# Reading an antibody interface on a TPM domain-containing protein

The target is a TPM domain-containing protein from Gammaproteobacteria, and the binder is an antibody Fv, a heavy and a light variable domain.

Target sequence: MANRYLCNLFTTRWSLTRHFGTKVLRAIELAVRDSEQQHSGELRFAIEASLDFPALLRGTTARDRAIEAFSQLRTWDTEANNGVLIYLLLSEHDIEIVADRGYTGKVTHAEWQDVCRHMKDQYSAGHFEAGSLEGIELVTQLIRRHFPRSSDDVNELPDKPVIL

Starting binder, heavy chain (H:) then light chain (L:): VH: QVQLVQSGAEVKKPGSSVKVSCKASGYSFNLYYMHWVRQAPGQGLEWIGYIFPGEGITEYNQNFKDKATITADESTNTAYMELSSLRSEDTAFYFCARSPLSLRYWGQGTTVTVSS VL: DIQLTQSPSSLSASVGDRVTMSCKSSQSVLRPLIGKNYLAWYQQKPGKAPKLLIYWASNLQSGVPSRFSGSGSGTDFTLTISSLQPEDIATYYCHQYYKGSTFGGGTKLEIK

The predicted pose of the binder on its target:
Amino acid sequence: MANRYLCNLFTTRWSLTRHFGTKVLRAIELAVRDSEQQHSGELRFAIEASLDFPALLRGTTARDRAIEAFSQLRTWDTEANNGVLIYLLLSEHDIEIVADRGYTGKVTHAEWQDVCRHMKDQYSAGHFEAGSLEGIELVTQLIRRHFPRSSDDVNELPDKPVIL
Amino acid sequence: QVQLVQSGAEVKKPGSSVKVSCKASGYSFNLYYMHWVRQAPGQGLEWIGYIFPGEGITEYNQNFKDKATITADESTNTAYMELSSLRSEDTAFYFCARSPLSLRYWGQGTTVTVSS
Amino acid sequence: DIQLTQSPSSLSASVGDRVTMSCKSSQSVLRPLIGKNYLAWYQQKPGKAPKLLIYWASNLQSGVPSRFSGSGSGTDFTLTISSLQPEDIATYYCHQYYKGSTFGGGTKLEIK
């Protein structure tokens, strides 16, 4: 991998739209919506092309940015602390999952990392839609295991993926 | 690399049982459904059921609900399928296969032969 | 219970021919919200485990030659080999994974 400054400098909004065009983003939105019907948790999907120069100077990692995005998107704003963010940083080929406190002691860091690795493997093979939908399916299974659907559940967060 | 390695061939008498294993490696065993598929000699593929190992949640083909029992051992990353009350028509190849979505990864198959 | 019917059960063709085979389901395998047909195609050679060719009815699995393609929606699906090669001798199965899991009876492909 090239220097962080170089890979973030040369990854543009055009690079993002090549792999995550309107059809793929719609598929992600519909998959998140389908996921929300299966559990009482909340799921968000965010995509960022690259980090800006001030973030790079501060030494911001993809994980740091994912945690910031979790807060910015109010993924914490659930009654059961069961929000989950899938965050993609295209410039560094990095996928991060940020899960709220409701998963502490229930889902391990290694389990979240395996989902990230599965998605990364699919993206490396050029399968951006399949990788995203499979990642959402795997996260959905983890959410449903601990926060199953009840008849009075309310969708607390937006379903659309966010481009940062 | 994802690998599914199954136990060896079995020869059994009618009325007995058999337990076929499928050892998984290269991924987090508890995160993925493990399926079992049967293929009688010269015939097509027949889905038996699956297990979600982390919770032990199973679903079975109705034709196998009283025949097959699918289990998993998280400590050894191994799924099992037990066939009870064996009859000659249970003679087949038995495969394990992993999801999600479609069955991308398959074990090598285990021959079970039921004869007197 | 979703049943899959494949036709023909056996098919013979020459190298270079365009080959088609059919899979029909008793119920739709289109997942309404996602808008994907949960149907796959597998190739199985004698003594070997099945190999995934096509998922979501029309998406080519990585490493599968581009001469393979899938089409159809809802209940009617087709696998096409645009130019048959000698190594394509196999039995082909369709598989639905929308509700439970069901395989078709297979289409055995031979070369004349």

Every structure and every effect described here was worked out by computer from modelled interfaces, and none was measured in an experiment. Numbering runs straight along each chain as shown, so it won't match the usual antibody schemes.

## The first light-chain loop

The first variant carries L:K36Q. L:K36 sits in the first light-chain loop, where its positive charge forms a salt bridge with the target's E129. Glutamine is also polar and of similar length, but it has no charge.

The binder bearing L:K36Q is predicted to engage the target far less tightly than the baseline does, so the starting design remains the baseline. The model finds no reliable position for the new glutamine. The likely reason is the lost charge: a neutral side chain can't form a salt bridge with E129.

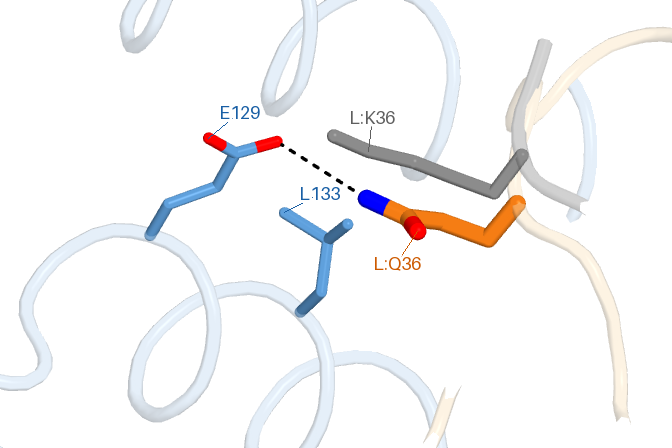
Close-up of L:K36Q, with the old side chain in gray, the new one in orange, and target residues E129 and L133 in blue. Dashes in these pictures mark polar contacts in a single prediction; the description keeps to bonds found in a majority of the models.

## The third heavy-chain loop

Next comes H:R104K. H:R104 lies in the third heavy-chain loop and makes a salt bridge with the target's E134. Lysine keeps the positive charge but carries it on a slimmer end group.

If I had to sum up the predicted effect of H:R104K in a word, it'd be neutral. The baseline doesn't change. The lysine holds no lasting contact with the target, so the bridge to E134 is gone. Elsewhere, H:L31 now packs against V115 but leaves E111, and L:L33 picks up Q37. Those small shifts may offset the missing bridge, which would explain why so little changes overall.

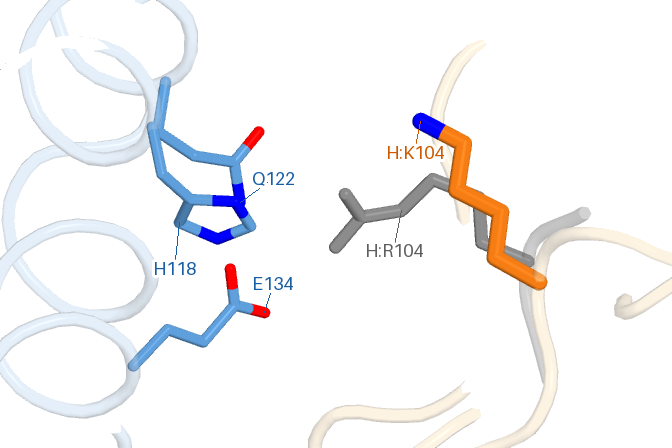
Close-up of H:R104K, with target residues H118, Q122 and E134.

The same loop holds H:L101, a greasy side chain resting against two acidic target residues, E134 and E137. The variant is H:L101K, which puts a long, positively charged side chain beside those two negative charges.

Swapped into the baseline, the H:L101K change is predicted to impair binding to the target severely, and the baseline stands. On paper, lysine should be attracted to the glutamates, yet the model can't place it with any confidence. Opposite charge evidently isn't enough here. Perhaps the position depends on leucine's compact, greasy packing.

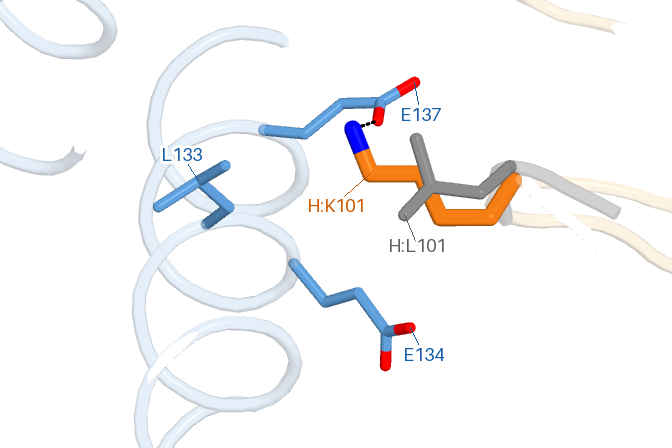
Close-up of H:L101K, with target residues L133, E134 and E137.

## Light-chain positions 31, 33 and 36

L:R31 is in the first light-chain loop, where it forms a salt bridge with the target's D34. The replacement is L:R31Y, which trades the charge for an aromatic ring.

With L:R31Y, this binder is expected to grip the target much worse, and the baseline is kept. The tyrosine has no dependable placement in the model. Tyrosine can pack and form hydrogen bonds, but it can't offer D34 a positive charge, and that is probably what is missed.

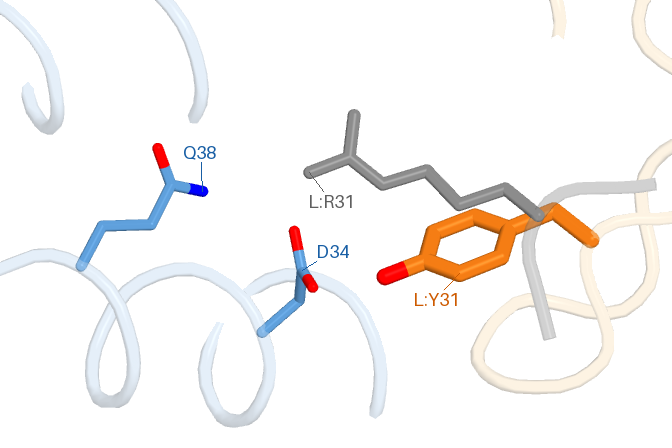
Close-up of L:R31Y, with target residues D34 and Q38.

Two positions along, L:L33 packs on the target's R33 and D34. The variant here is L:L33K, a charged side chain in place of a greasy one.

Honestly, the L:L33K mutant looks like a big step backward by prediction, and it isn't carried forward. The lysine's position is left unresolved. One plausible cause is its positive charge, which arrives close to the target's own positively charged R33.

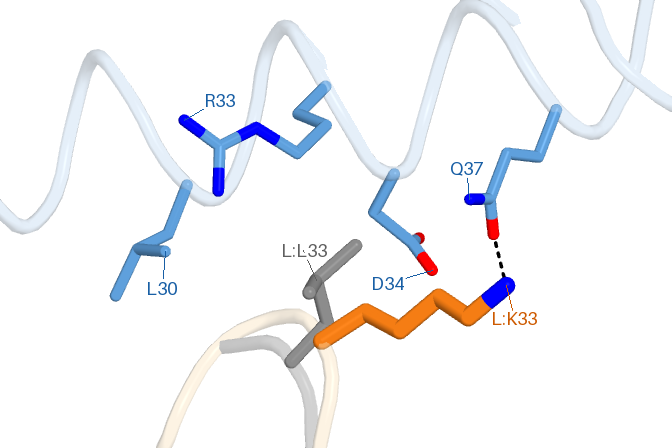
Close-up of L:L33K, with target residues L30, R33, D34 and Q37.

L:K36 now gets a different replacement, L:K36R. In the baseline, the lysine still pairs with the target's E129. Arginine keeps the positive charge, so this variant asks whether charge alone will do.

The binder bearing L:K36R is predicted to engage the target less tightly than the baseline does, though the drop isn't as severe as with glutamine. The baseline is unchanged. The arginine doesn't settle into a trustworthy position either. Since the charge is still there, the bulkier end group of arginine may be what suits this spot poorly.

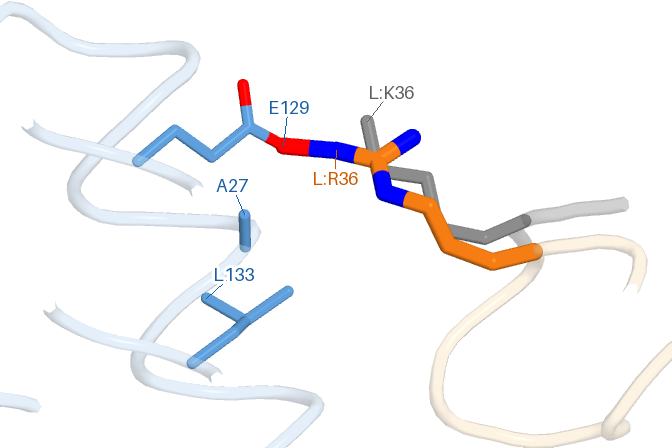
Close-up of L:K36R, with target residues A27, E129 and L133.

## Where the first loops of both chains meet the target

This variant makes two replacements at once, H:L31G and L:R31K. H:L31, in the first heavy-chain loop, packs on the target's E111, D114 and L142. L:R31 holds its salt bridge with D34. Glycine has no side chain to pack with, while lysine preserves the charge.

If I had to sum up H:L31G with L:R31K in a word, it'd be worse, as far as the model can tell, and the baseline stays put. L:K31 keeps the salt bridge with D34. H:G31 has only a faint contact with L138, and a hydrogen bond between H:S28 and D114 disappears, while L:S62 gains one to H127. The lost leucine packing is a natural suspect, but the two replacements were never separated.

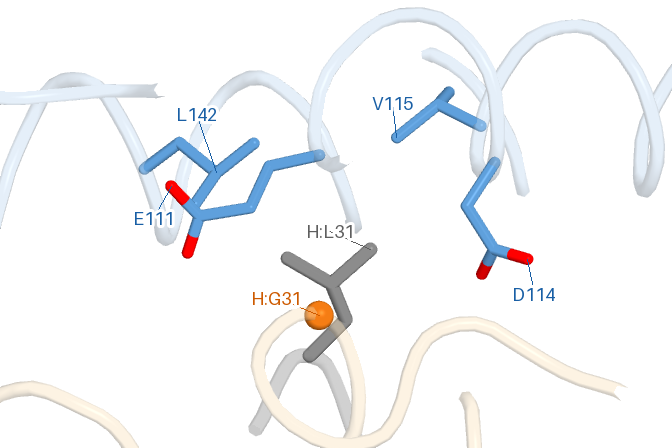
Close-up of H:L31G, with target residues E111, D114, V115 and L142.

Next door, H:Y32 packs its ring on the target's D114 and L138. The replacement is H:Y32R, which sets a positive charge near an acidic residue but gives up the ring.

Swapped into the baseline, the H:Y32R change is predicted to impair binding to the target badly. The baseline holds. The arginine can't be placed with confidence, despite the attraction D114 might offer. It seems likely that the aromatic surface matters more here, since a charged group is a poor partner for the greasy L138.

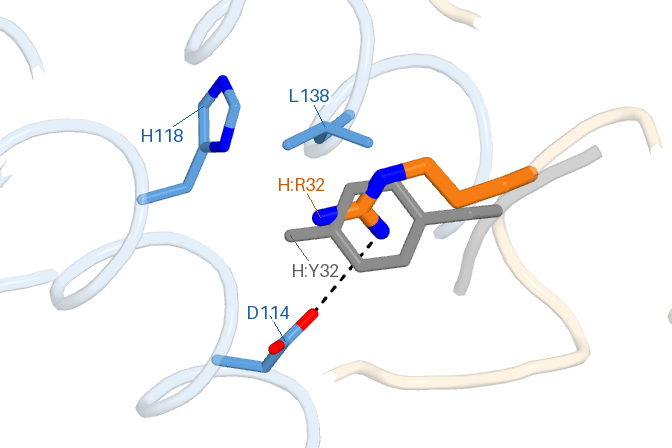
Close-up of H:Y32R, with target residues D114, H118 and L138.

L:R31 is still bridged to the target's D34 when L:R31H is tried. Histidine is smaller than arginine, and at neutral pH it is mostly uncharged.

With L:R31H, this binder is modelled to grip the target far worse, and the baseline carries on as before. The histidine finds no settled position. As with tyrosine, the weak or absent positive charge is the simplest explanation.

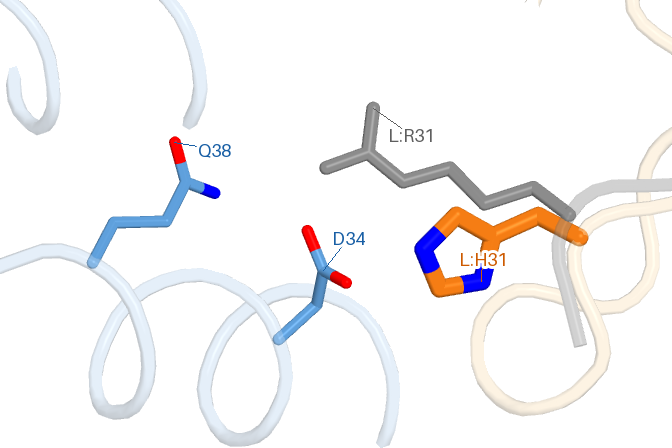
Close-up of L:R31H, laid onto the earlier design's pose, with target residues D34 and Q38.

At the edge of the first heavy-chain loop, H:Y27 makes only slight contact with the target's D114 and R117. The variant is H:Y27E, an acidic side chain placed between a negative neighbor and a positive one.

Honestly, the H:Y27E mutant looks like a step backward in the predictions, and the baseline remains. The glutamate touches the same two residues just as lightly. H:L31 trades E111 for V115, L:R31 adds packing on D34, and H:R104 loses its salt bridge with E134. Losing that bridge made little difference in H:R104K, so it is a weak explanation. Repulsion between the new glutamate and D114 is a better guess, though the contacts don't prove it.

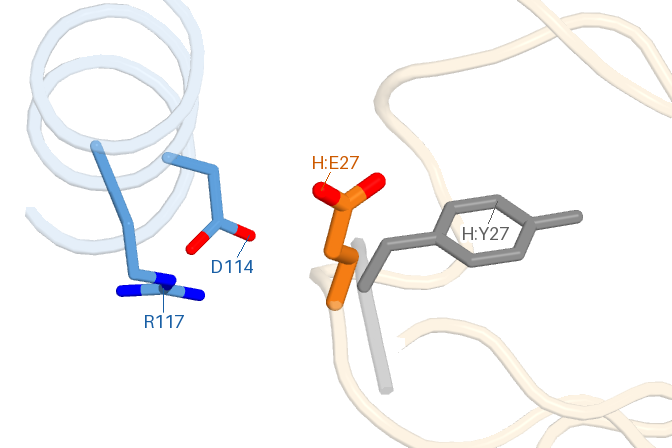
Close-up of H:Y27E, with target residues D114 and R117.

Another double variant combines H:Y33Q and L:R31F. H:Y33 packs on the target's Q141 and hydrogen-bonds to R144, while L:R31 makes its usual bridge to D34. Glutamine is polar but has no ring, and phenylalanine is a ring with no charge.

The binder bearing both is predicted to engage the target much less tightly than the baseline does, so neither is kept. Neither new side chain has a reliable position. Phenylalanine can't pair with D34, which fits the results for tyrosine and histidine. How much H:Y33Q adds to the damage can't be told from this pair.

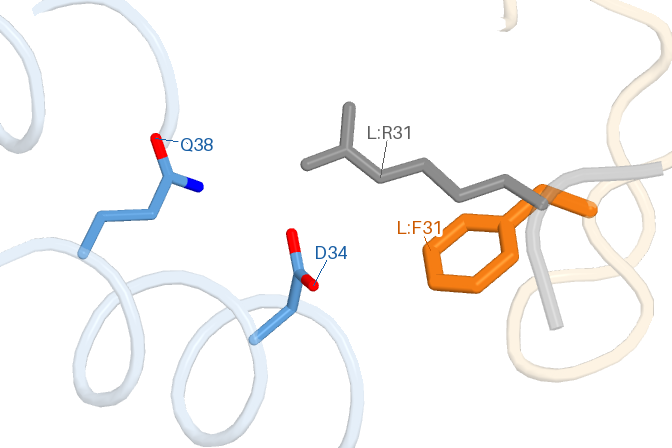
Close-up of L:R31F, with target residues D34 and Q38.

L:L33, packed on the target's R33 and D34, is next replaced by a large aromatic residue, L:L33Y.

If I had to sum up L:L33Y in a word, it'd be worse, and by a wide predicted margin. The baseline is untouched. The tyrosine isn't placed with any certainty. Lysine's charge can't be the whole story at this position, then. Both replacements are longer than leucine, so limited room may be a shared problem.

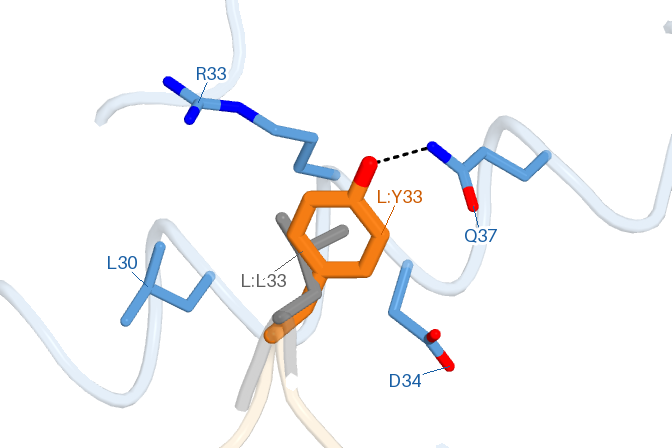
Close-up of L:L33Y, with target residues L30, R33, D34 and Q37.

## The second heavy-chain loop

H:F52 belongs to the second heavy-chain loop. It is a large, greasy side chain that only grazes the target's Q141. The variant is H:F52N, small and polar.

Swapped into the baseline, the H:F52N change is predicted to boost binding to the target, and this variant becomes the new baseline. The asparagine makes no lasting contact of its own, so the gain doesn't come from a visible new bond. Perhaps a polar residue is simply more at ease where a greasy one had so little to pack against.

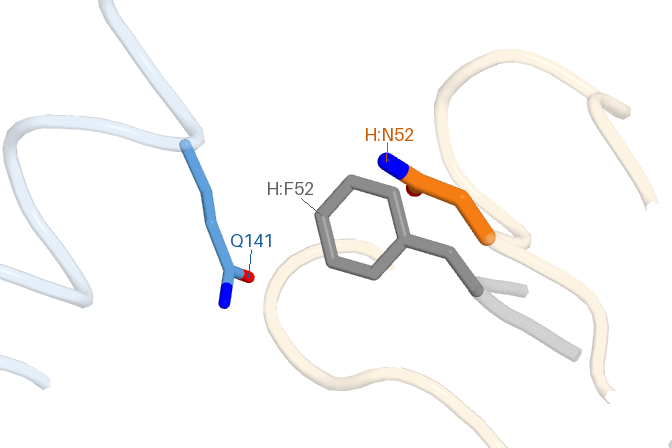
Close-up of H:F52N, with target residue Q141.

## Heavy-chain positions 28 and 30

The next variant pairs H:S28T with L:Y98L. In the new baseline, H:S28 packs on the target's E111 and D114. Its side chain hydrogen-bonds to D114 and to the backbone of A110, and its own backbone also bonds to D114. L:Y98, in the third light-chain loop, has no steady contact with the target.

With H:S28T and L:Y98L together, this binder is predicted to grip the target better, and both replacements are carried forward. Threonine keeps the packing and both bonds to D114 but loses the one to A110. L:L98 still has no steady contact, and the backbone of H:N30 drops its hydrogen bond to R145. On contacts alone, this looks like a small loss, so they don't explain the gain. Nor can it be assigned to either replacement.

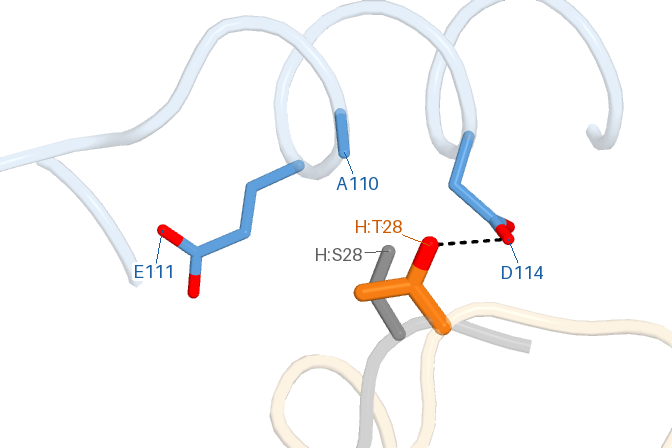
Close-up of H:S28T, with target residues A110, E111 and D114.

H:N30 now has only marginal contact with the target's E111 and R145. Its replacement is H:N30T, which swaps asparagine's amide for a smaller side chain with a hydroxyl.

Honestly, the H:N30T mutant looks like an improvement by prediction, and it becomes the baseline. The threonine's side chain hydrogen-bonds to E111, and its backbone bonds to R145. L:S62 also gains a hydrogen bond to H127. These added polar contacts probably account for at least part of the gain.

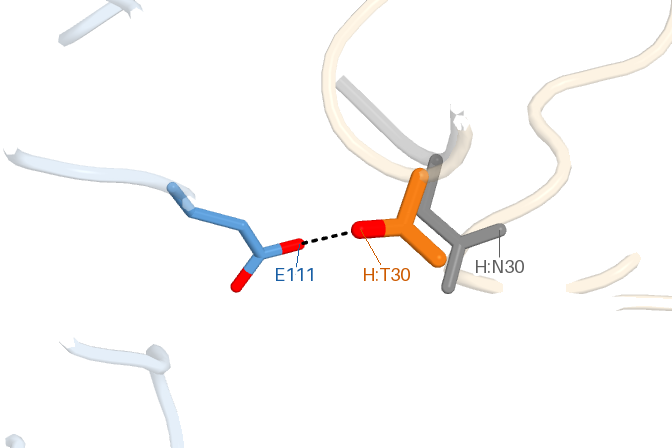
Close-up of H:N30T, with target residue E111.

## The finished interface

The H:N30T variant is the best design overall, and it is predicted to bind far better than the starting one. It combines H:S28T, H:N30T, H:F52N and L:Y98L.

Final binder, heavy chain then light chain: VH: QVQLVQSGAEVKKPGSSVKVSCKASGYTFTLYYMHWVRQAPGQGLEWIGYINPGEGITEYNQNFKDKATITADESTNTAYMELSSLRSEDTAFYFCARSPLSLRYWGQGTTVTVSS VL: DIQLTQSPSSLSASVGDRVTMSCKSSQSVLRPLIGKNYLAWYQQKPGKAPKLLIYWASNLQSGVPSRFSGSGSGTDFTLTISSLQPEDIATYYCHQYLKGSTFGGGTKLEIK

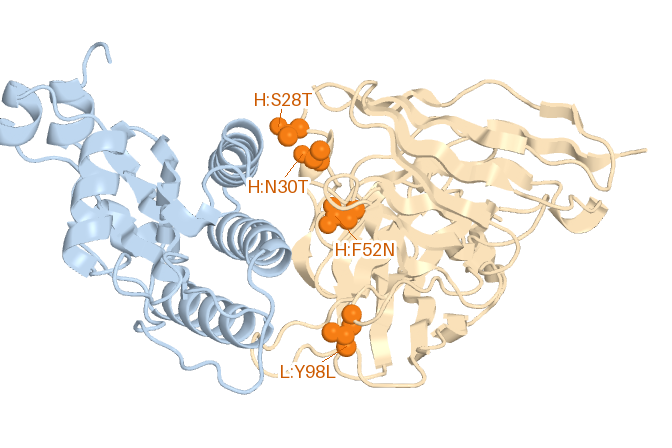
The whole final complex, with the target in pale blue, the binder in pale orange, and the side chains that differ from the start as orange spheres.

## What this target wants from a binder

The predictions favor a binder that meets the target's charged helices with well-matched charges and fills the spaces between them with fitting greasy and aromatic side chains.

On the light chain, position 31 needs a positive charge for D34. Neutral or weakly charged replacements fare badly, while lysine at least keeps the bridge. Position 36 favors lysine itself opposite E129, since even arginine falls short. Position 33 favors leucine over a longer charged or aromatic side chain.

On the heavy chain, leucine suits position 101 and tyrosine suits position 32, and a positive charge is a poor substitute at either, even with acidic residues nearby. Leucine at 31 and tyrosine at 33 probably help too, but each was replaced only alongside another residue. An acidic side chain at 27 is best avoided. Position 104 tolerates lysine, so its salt bridge seems less critical.

Threonine at 30 is favored for its polar contacts with E111 and R145, and asparagine is preferred to phenylalanine at 52. Threonine at 28 and leucine at L:98 are favored as a pair, with their separate shares unknown. One loose end is H:R98, which sits near the target's R117 with the same charge and hasn't been varied.